# Side-chain changes in a nanobody directed at an SRPBCC family protein

An exposed β-strand poses a mixed chemical problem: its backbone offers hydrogen bonds in a fixed geometry, while the surrounding side chains present both hydrophobic surface and charge. On this target, an SRPBCC family protein from Actinomycetes, the site combined several strands with a helical face bearing basic residues. The binder was a nanobody (VHH). All complexes were modelled, and all binding outcomes were predicted from them rather than measured.

Target sequence: MDQHVVVRLAVTVDAPIERVWERVTSPAGINDELAPILSMGMPRDYRDATVATVPVGVPLGKAWLRLGGIVPVDYDDLMIVELDPPHGFHERSTMLAARTWEHRRRLARIGETKTHVTDELTIEPRLPVPARVPRMIVTSLFKHRHRRLAAHFAAAENGRVT

Starting nanobody: QVQLQESGGGLVQPGGSLRLSCAASGLTFSSYNMGWFRQAPGKEREFVAMIHRSGEYSDYADSVKGRFTISRDNGKNTVYLQMDSLKPEDTAVYYCAAPKNPDYYDYYSDDWDSWGQGTQVTVSS

Modelled complex:
Amino acid sequence: MDQHVVVRLAVTVDAPIERVWERVTSPAGINDELAPILSMGMPRDYRDATVATVPVGVPLGKAWLRLGGIVPVDYDDLMIVELDPPHGFHERSTMLAARTWEHRRRLARIGETKTHVTDELTIEPRLPVPARVPRMIVTSLFKHRHRRLAAHFAAAENGRVT
Amino acid sequence: QVQLQESGGGLVQPGGSLRLSCAASGLTFSSYNMGWFRQAPGKEREFVAMIHRSGEYSDYADSVKGRFTISRDNGKNTVYLQMDSLKPEDTAVYYCAAPKNPDYYDYYSDDWDSWGQGTQVTVSS
């Protein structure tokens, strides 16, 4: 049975691509997308780095995924295999729950004030579960992340909140 | 009251071309992202292409990149799919769709709530 699952989804946000790029590659921005349910730290040796500043093609170590900011529930054994500022990055990682976790995030300009953000996830679970299960979990997670990201830039535009 | 009507399907030999059209009514067309999905017999409906409401961004399934081109004409309330270098694997019913939320959607049809009835494309020698 094929355990390989692909999830793809997209959102348009109200900010220029350079501002979105800075946000989506920063630990603070990534954690805002995951909040309030989940958080993720950078690997130990890269605590002061961003996705845009880590070495490409190098295993970076475990980024622990925590529920409620406290309980570790998984890790992302992180590697960035491609970096194309400000247009995207490709992560290829392993997790406790997954033999393979690949994440491609792509950004495209929409005029001068908006950015289209596409996420593609490729997952190979370690356990033989129906493909629908990891698809539903990852889709729900990234729908949440997209709502948070869009809300962040909508609030900044309307109220000039930083 | 949203209605989407596909046309332009048919039988074509491998390597050939077809142009699909989707006429939209009952909506403010320029406010909607538009997409094409397809469904082969016995398979789930799969994403083919989308075009942003601005016309400035489009995206494609990997299996059709470089061969298919999505476009829109807001003056005619119509979205098009130009299909070149067609393969037998492209045989399917092609559906035009519009998402409910203009700011986000997934590629597995859950956020697409307006659908046409489909047009058959058959690629066979």
């Amino acid at each position: 049975m094929d355990q390989h699952v692909v999830v793809r989804l997209a959102v348009t946000v109200d900010a220029p691509i350079e501002r979105v790029w800075e946000r989506v590659t920063s630990p603070a921005g990534i954690n805002d997308e995951l909040a309030p349910i989940l958080s993720m730290g950078m690997p130990r040796d890269y605590r002061d780095a961003t996705v845009a500043t880590v070495p490409v093609g190098v295993p970076l170590g475990k980024a622990w995924l925590r529920l409620g900011g406290i309980v570790p529930v998984d890790y992302d054994d992180l590697m960035i295999v491609e970096l194309d500022p400000p247009h995207g990055f490709h992560e290829r990682s392993t997790m406790l729950a997954a033999r393979t976790w690949e994440h491609r995030r792509r950004l495209a300009r929409i005029g001068e004030t908006k950015t289209h953000v596409t996420d593609e996830l490729t997952i190979e679970p370690r356990l033989p579960v129906p493909a629908r299960v990891p698809r539903m979990i990852v889709t729900s997670l990234f729908k949440h992340r997209h709502r948070r990201l869009a809300a962040h830039f909508a609030a900044a535009e309307n109220g000039r909140v930083t | 009251q949203v209605q989407l009507q596909e046309s332009g399907g048919g039988l074509v030999q491998p390597g050939g071309s077809l142009r699909l059209s989707c006429a939209a009514s009952g909506l403010t067309f320029s406010s909607y992202n538009m997409g094409w999905f397809r469904q082969a017999p016995g398979k789930e409906r799969e994403f083919v292409a989308m075009i942003h409401r601005s016309g400035e961004y489009s995206d494609y399934a990997d299996s059709v990149k470089g061969r298919f081109t999505i476009s829109r004409d807001n003056g005619k309330n119509t979205v098009y799919l130009q299909m070149d270098s067609l393969k037998p694997e492209d045989t399917a019913v092609y559906y035009c769709a519009a998402p409910k939320n203009p700011d986000y959607y997934d590629y597995y049809s859950d956020d697409w709530d307006s659908w046409g009835q489909g047009t058959q494309v058959t690629v066979s020698s």

Numbering runs sequentially along each chain, without an antibody scheme, and all changes were in the binder. In the starting design, which served as the first lead, CDR3 paired with the backbone of target Arg8, Ala10 and Thr12, while CDR2 lay against target Ala108, Ile110 and His116.

## 1. p.Tyr57Lys and p.Asp59Glu

In CDR2, Tyr57 rested against target Ala108 and His116 and hydrogen-bonded to Thr118, which binder Asp59 only grazed. The double mutant was predicted to bind far worse than the starting design. It could not be placed reliably on the target, and the effects of the two changes could not be separated.

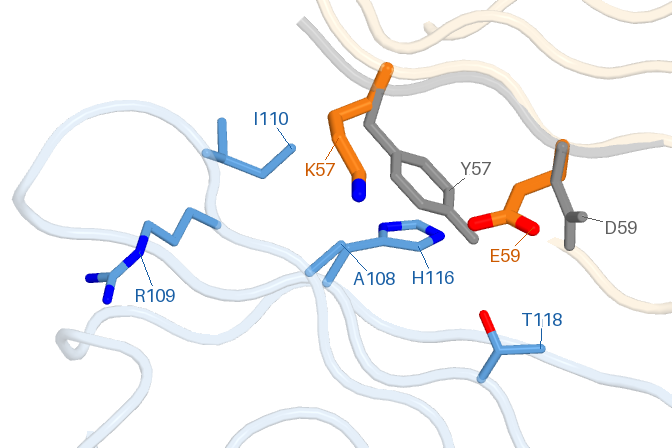
The p.Tyr57Lys and p.Asp59Glu changes are overlaid on the earlier pose near target Ala108, His116 and Thr118, with old side chains gray, new ones orange and target residues blue. Throughout, dashed lines are the polar contacts of just the one model drawn; the text goes by what most predictions agree on, which may be fewer bonds.

## 2. p.Tyr57Lys and p.Tyr104Val

Here the same replacement of Tyr57 accompanied a change at CDR3 Tyr104, which lay against target Val11. By the score, this mutant was far inferior to the starting design. Again no dependable pose emerged. The shared lysine was a plausible cause, although neither mutant tested it alone.

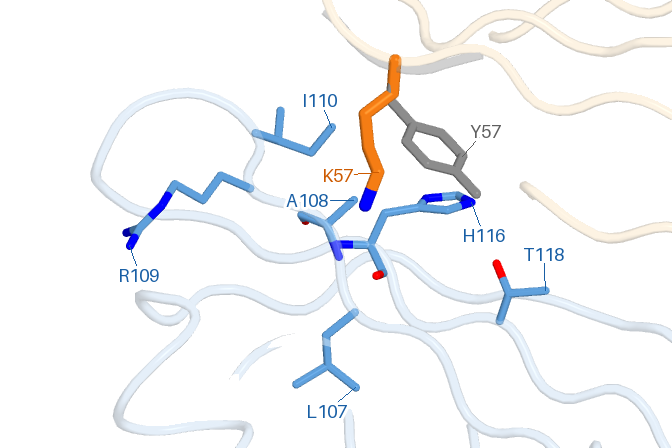
The p.Tyr57Lys change is overlaid on the earlier pose beside target Ala108, His116 and Thr118.

## 3. p.Ser31Arg

Ser31 in CDR1 had no persistent contact with the target. The mutant was predicted to bind better and became the current lead. Arg31 found no steady partner either, so the contacts did not explain the gain.

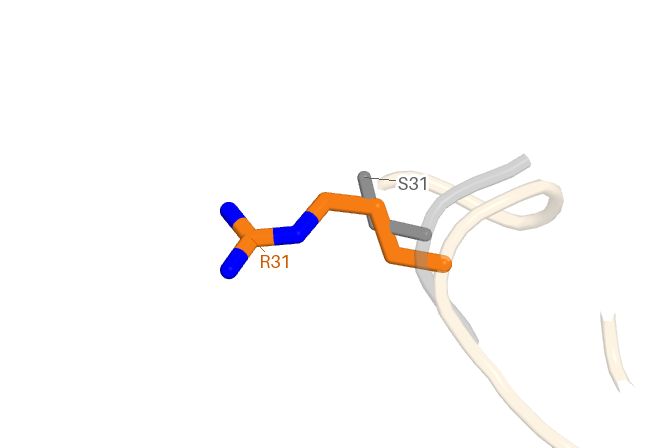
The p.Ser31Arg change is shown with no target residue near enough to draw.

## 4. p.Asp110Glu

This change lengthened CDR3 Asp110, which lacked any lasting target contact, by one methylene group. The mutant was inferior by the score and was dropped. Its pose was uncertain, leaving the cost of this conservative change unexplained.

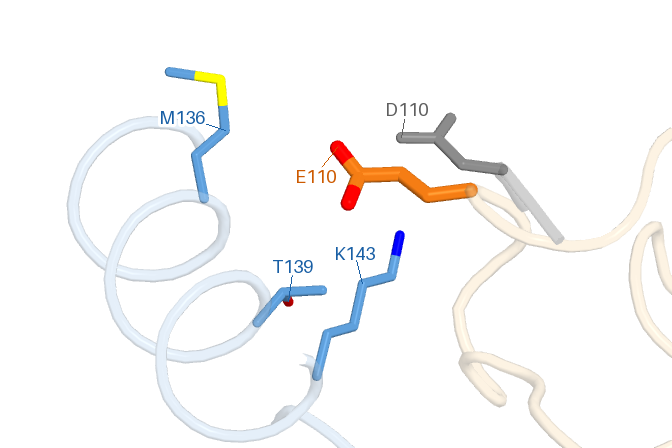
The p.Asp110Glu change is shown with target Met136, Thr139 and Lys143.

## 5. p.Ser54Asn and p.Asp106Glu

CDR2 Ser54 brushed target Ile110, and CDR3 Asp106 made marginal contact with target Arg8, Leu9, Thr139 and Lys143. Predicted binding was far worse than for the current lead. No reliable complex was obtained; both side chains had grown, and either might have crowded the interface.

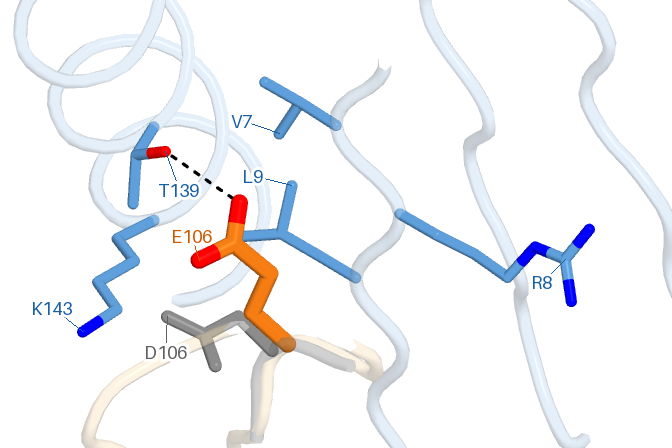
The p.Asp106Glu change appears among target Arg8, Leu9, Thr139 and Lys143.

## 6. p.Tyr104Phe and p.Tyr108Ser

Within CDR3, Tyr104 leaned on target Val11 and Arg147, while Tyr108 covered target Val6, Val7 and Arg8 and hydrogen-bonded to the Val6 backbone. The mutant was superior by the score, and both changes were carried forward.

Phe104 kept the tyrosine's partners and added target His146 and Ala150. Ser108 made no steady contact, and binder Tyr105 stopped packing against target His116. Either wider contact with the helix or removal of a bulky ring at position 108 could have helped.

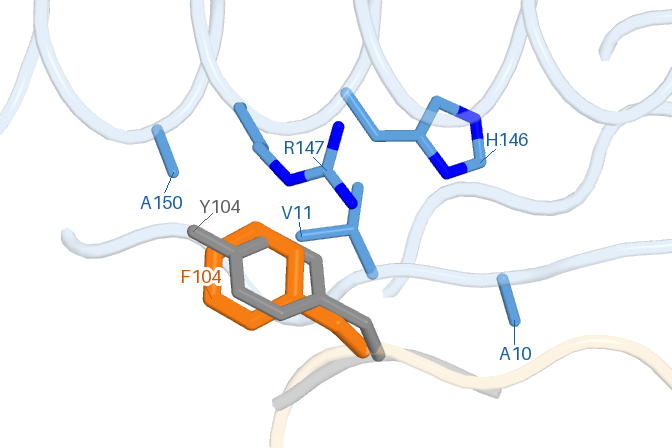
The p.Tyr104Phe change is shown against target Val11, His146, Arg147 and Ala150.

## 7. p.Met50Phe

Met50 in CDR2 only just reached target His116. The mutant was predicted to bind worse than the current lead. Phe50 and binder Tyr105 both packed against that histidine, but binder His52 lost its contact there, and binder Tyr107 left target Leu9. The rigid ring may have gained its place at its neighbours' expense.

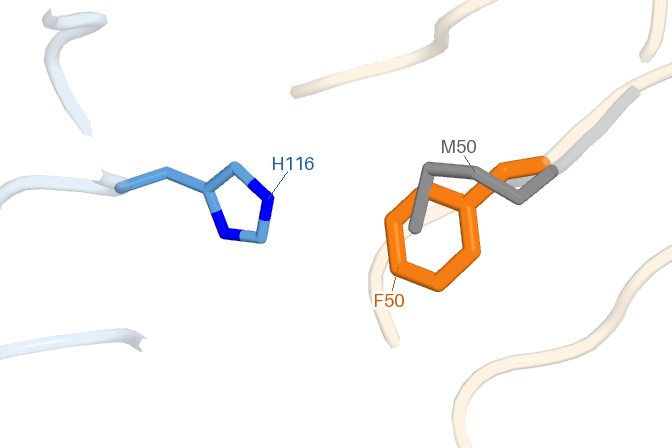
The p.Met50Phe change is shown beside target His116.

## 8. p.Phe104Tyr

This reversion restored the hydroxyl to Phe104, which touched target Val11, His146, Arg147 and Ala150. The mutant was about equal by the score, and the current lead retained phenylalanine. Tyr104 contacted only Val11 and Arg147. The extra helix contacts therefore seemed to matter little, pointing to p.Tyr108Ser as the useful change in mutant 6.

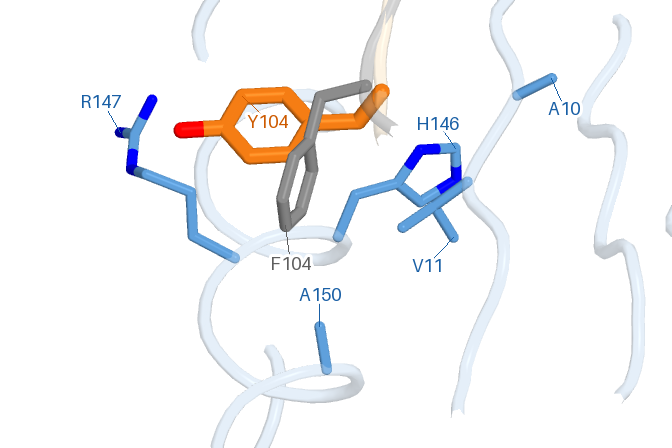
The p.Phe104Tyr change appears with target Val11, His146, Arg147 and Ala150.

## 9. p.Tyr57Lys

Tyr57, still lying on target Ala108 and His116 and hydrogen-bonded to Thr118, was now changed alone. The mutant was predicted to bind far worse and was discarded. Lys57 preserved the packing but not the hydrogen bond. Elsewhere, binder Tyr107 gained target Ala10, and binder Phe104 lost target Ala150. A flexible, positively charged side chain probably suited this uncharged patch poorly, which could also account for mutants 1 and 2.

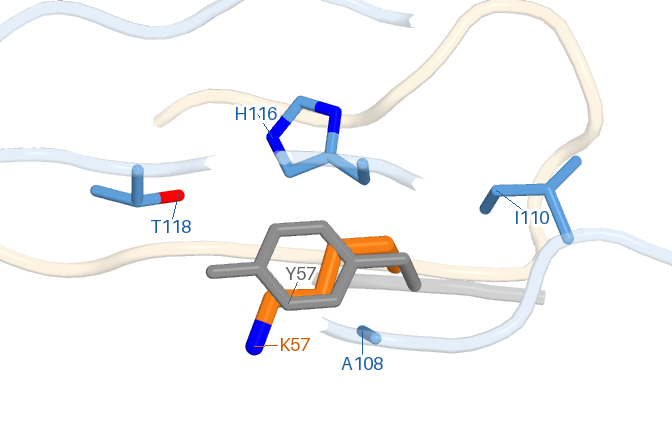
The p.Tyr57Lys change is shown with target Ala108, Ile110, His116 and Thr118.

## 10. p.Asn33Asp

Asn33 in CDR1 had no stable partner on the target. Its replacement proved superior by the score and joined the current lead. Asp33 lightly touched target His116, and binder Asp106 gained packing against target Thr139. Binder Phe104 lost target His146 and Ala150, and binder Tyr105 lost its hydrogen bond to His116. Negative charge may have complemented this generally basic site, but the contacts offered no clear explanation.

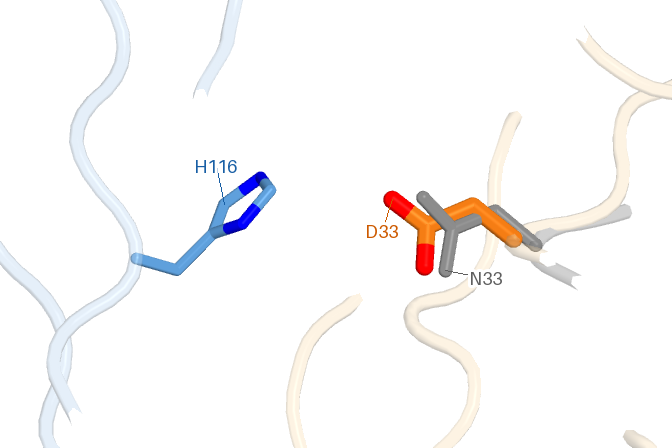
The p.Asn33Asp change is shown near target His116.

## 11. p.Glu56Tyr

CDR2 Glu56 lay along target Ile110 and hydrogen-bonded to the backbone of Gly111. Binding was predicted to be worse with tyrosine, so glutamate stayed. Tyr56 held no steady contact, suggesting that an aromatic ring could not reproduce the carboxylate's fit to this target loop.

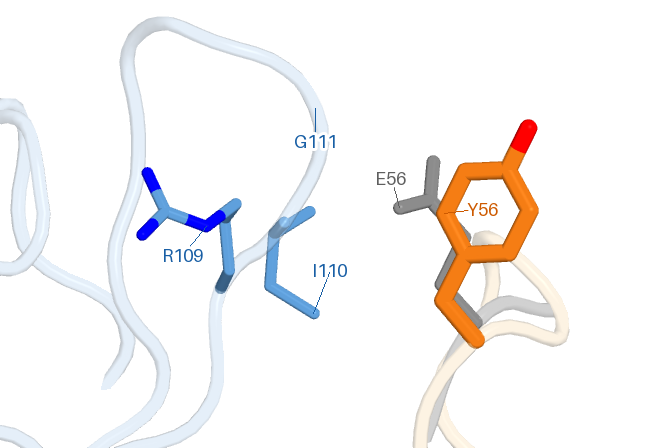
The p.Glu56Tyr change appears beside target Arg109, Ile110 and Gly111.

## 12. p.Tyr105Gly

CDR3 Tyr105 engaged target Ala10 through both backbone hydrogen bonding and packing. The mutant was inferior to the current lead by the score. Gly105 kept only the backbone bond. Binder Asp59 also lost a salt bridge to target Arg8, and binder Asp106 left target Thr139. Glycine probably removed useful surface and loosened the paired strand.

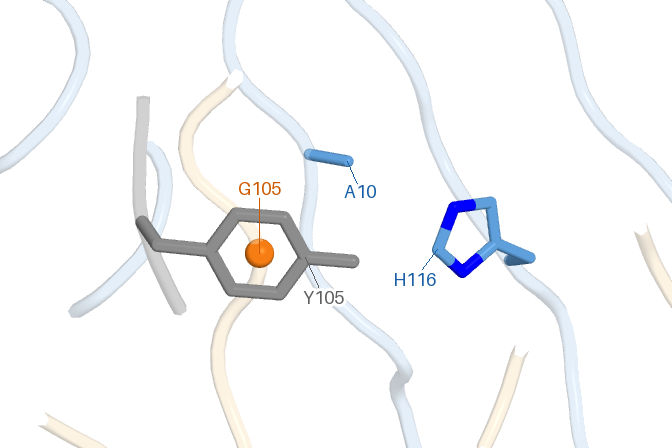
The p.Tyr105Gly change is shown with target Ala10 and His116.

## 13. p.Tyr105Ile

The same tyrosine over target Ala10 was next exchanged for a branched aliphatic residue. This mutant was predicted to bind worse than the current lead. Ile105 retained the backbone bond without the packing. Binder Phe104 regained target His146 and Ala150, but binder Glu56 and Asp106 lost their packing against target Ile110 and Thr139, respectively. Hydrophobic bulk alone apparently could not replace the flat phenol ring.

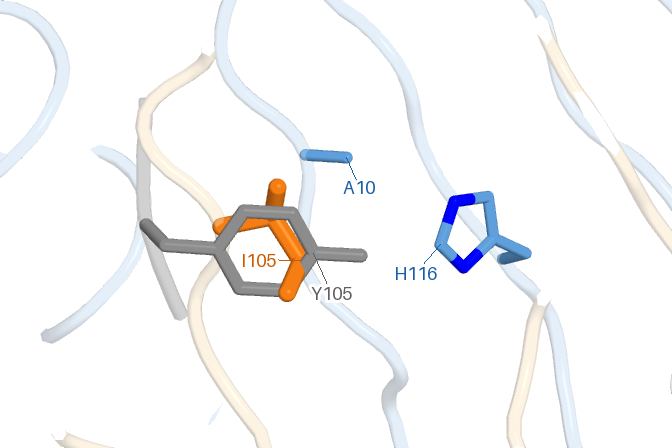
The p.Tyr105Ile change is shown with target Ala10 and His116.

## 14. p.His52Gln and p.Glu56Trp

In CDR2, His52 hydrogen-bonded to target Thr12 and touched Ile110 and His116, while binder Glu56 held target Ile110 and Gly111. The mutant was inferior by the score and was not kept. Gln52 maintained the packing without the hydrogen bond, and Trp56 had no lasting partner. New contacts from binder Asp62, Asp103 and Phe104 to target Arg8, Thr12 and His146, respectively, apparently did not offset the lost polar bonds.

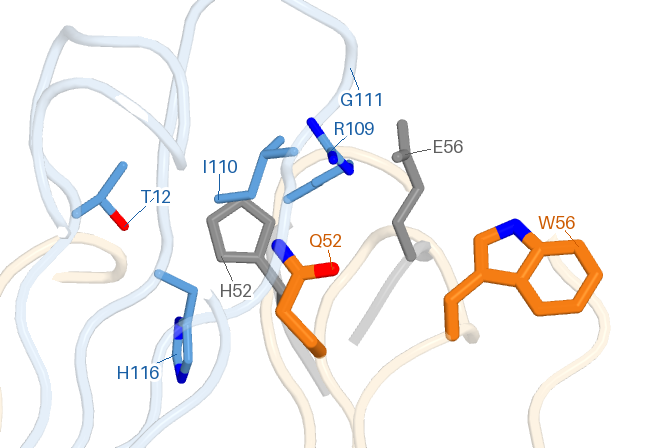
The p.His52Gln and p.Glu56Trp changes appear with target Thr12, Ile110, Gly111 and His116.

## 15. p.Asp59Tyr and p.Tyr107Asp

Both original residues engaged target Arg8, CDR2 Asp59 through a salt bridge and CDR3 Tyr107 through packing and backbone pairing. The mutant was predicted to bind far worse than the current lead.

Tyr59 packed against target Arg8, Thr118 and Glu120, while Asp107 kept the pairing and formed salt bridges with target Arg8 and Arg135. However, the binder shifted. Despite further new contacts with target Arg8 and His116, binder His52 lost its bond to target Thr12, and both it and binder Glu56 left target Ile110. The new ion pairs may have come at the cost of CDR2's fit.

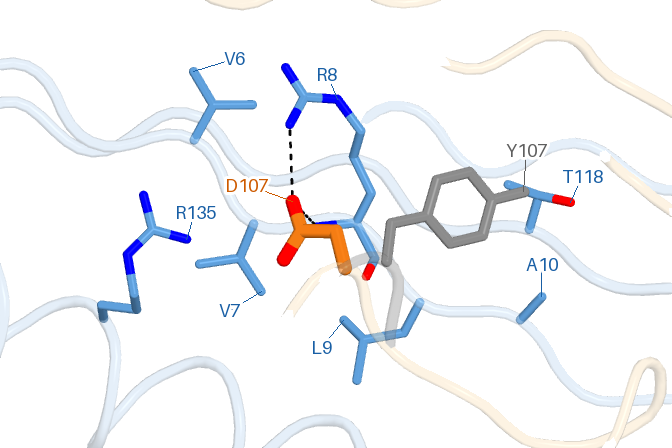
The p.Tyr107Asp change is shown near target Val7, Arg8 and Arg135.

## 16. p.Asp103Ile and p.Phe104Tyr

In the current lead's CDR3, Asp103 only skimmed target Ala10, Val11 and Thr12, and Phe104 rested on target Val11 and Arg147. Predicted binding was better, and both changes were retained.

Ile103 paired with the backbone of target Thr12, as aspartate had at the start, and Tyr104 added target His146. Binder Tyr57 exchanged its hydrogen bond to target Thr118 for packing. The strand preference of β-branched isoleucine may have steadied the pairing, although that change was never tested alone.

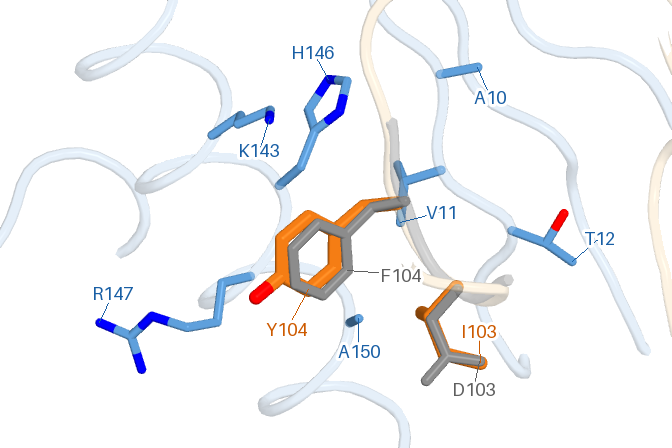
The p.Asp103Ile and p.Phe104Tyr changes appear with target Val11, Thr12, His146 and Arg147.

## 17. p.Tyr57Thr

Tyr57 now packed against target Ala108, His116 and Thr118. The mutant was predicted to bind about as well as the current lead, which kept tyrosine. Thr57 still touched Ala108 and His116. The ring thus seemed dispensable in this background, suggesting that lysine's earlier penalty arose from its charge or flexibility.

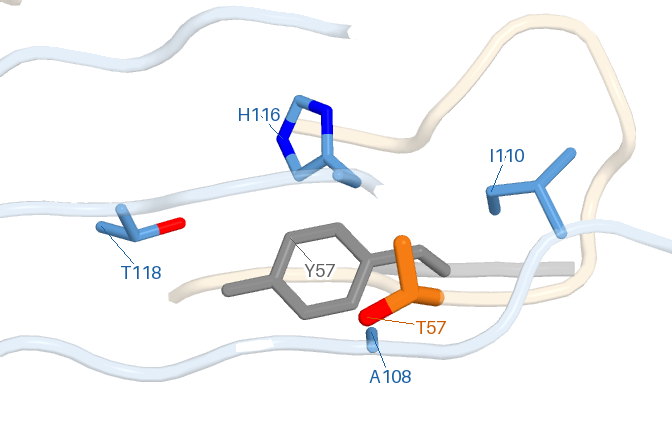
The p.Tyr57Thr change is shown with target Ala108, Ile110, His116 and Thr118.

## 18. p.Asp106Glu and p.Asp111Met

Both CDR3 aspartates formed salt bridges with target Lys143, and Asp106 also nestled against target Leu9, Thr139 and Lys143. By the score, the mutant was far inferior to the current lead.

Glu106 touched target Val7, Leu9 and Thr139, hydrogen-bonding to the last, while Met111 merely packed against Lys143. Binder Tyr60 lost its backbone bond to target Arg8, and binder Tyr104 left target His146. Depriving Lys143 of its acidic partners was a likely cause, though neither change was isolated.

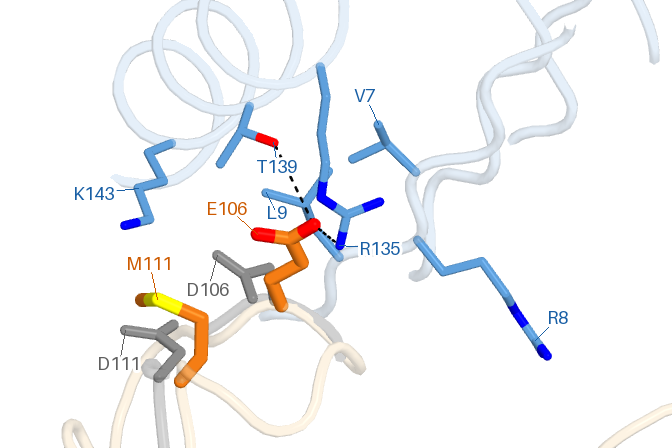
The p.Asp106Glu and p.Asp111Met changes appear with target Val7, Leu9, Thr139 and Lys143.

## The final design and the site's preferences

The best design overall was mutant 16, which was predicted to bind far better than the start and had a confidently modelled interface. It carried p.Ser31Arg, p.Asn33Asp, p.Asp103Ile and p.Tyr108Ser, with position 104 restored to tyrosine.

Final nanobody: QVQLQESGGGLVQPGGSLRLSCAASGLTFSRYDMGWFRQAPGKEREFVAMIHRSGEYSDYADSVKGRFTISRDNGKNTVYLQMDSLKPEDTAVYYCAAPKNPIYYDYSSDDWDSWGQGTQVTVSS

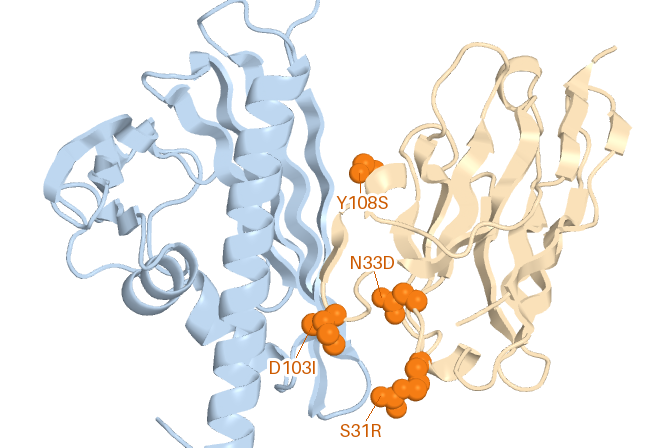
The whole final complex shows the target in pale blue, the binder in pale orange and side chains differing from the start as orange spheres.

The predictions favored a CDR3 whose positions 103, 105 and 107 paired with the backbone of target Thr12, Ala10 and Arg8. The preferred binder had isoleucine at 103, either tyrosine or phenylalanine at 104, tyrosines at 105 and 107, and aspartates at 106 and 111 facing target Lys143. In CDR2, the models favored His52 and Glu56 for hydrogen bonds to target Thr12 and Gly111, neutral tyrosine or threonine at 57, and Asp59 opposite target Arg8. Binder Arg31, Asp33 and probably Ser108 helped despite little direct contact.

The predictions disfavored lysine at 57, phenylalanine at 50, aromatic residues at 56, glycine or isoleucine at 105, glutamate at 110, and both combinations containing glutamate at 106. Overall, they favored preserving the strand pairing and its surrounding polar bonds over adding contacts that displaced them.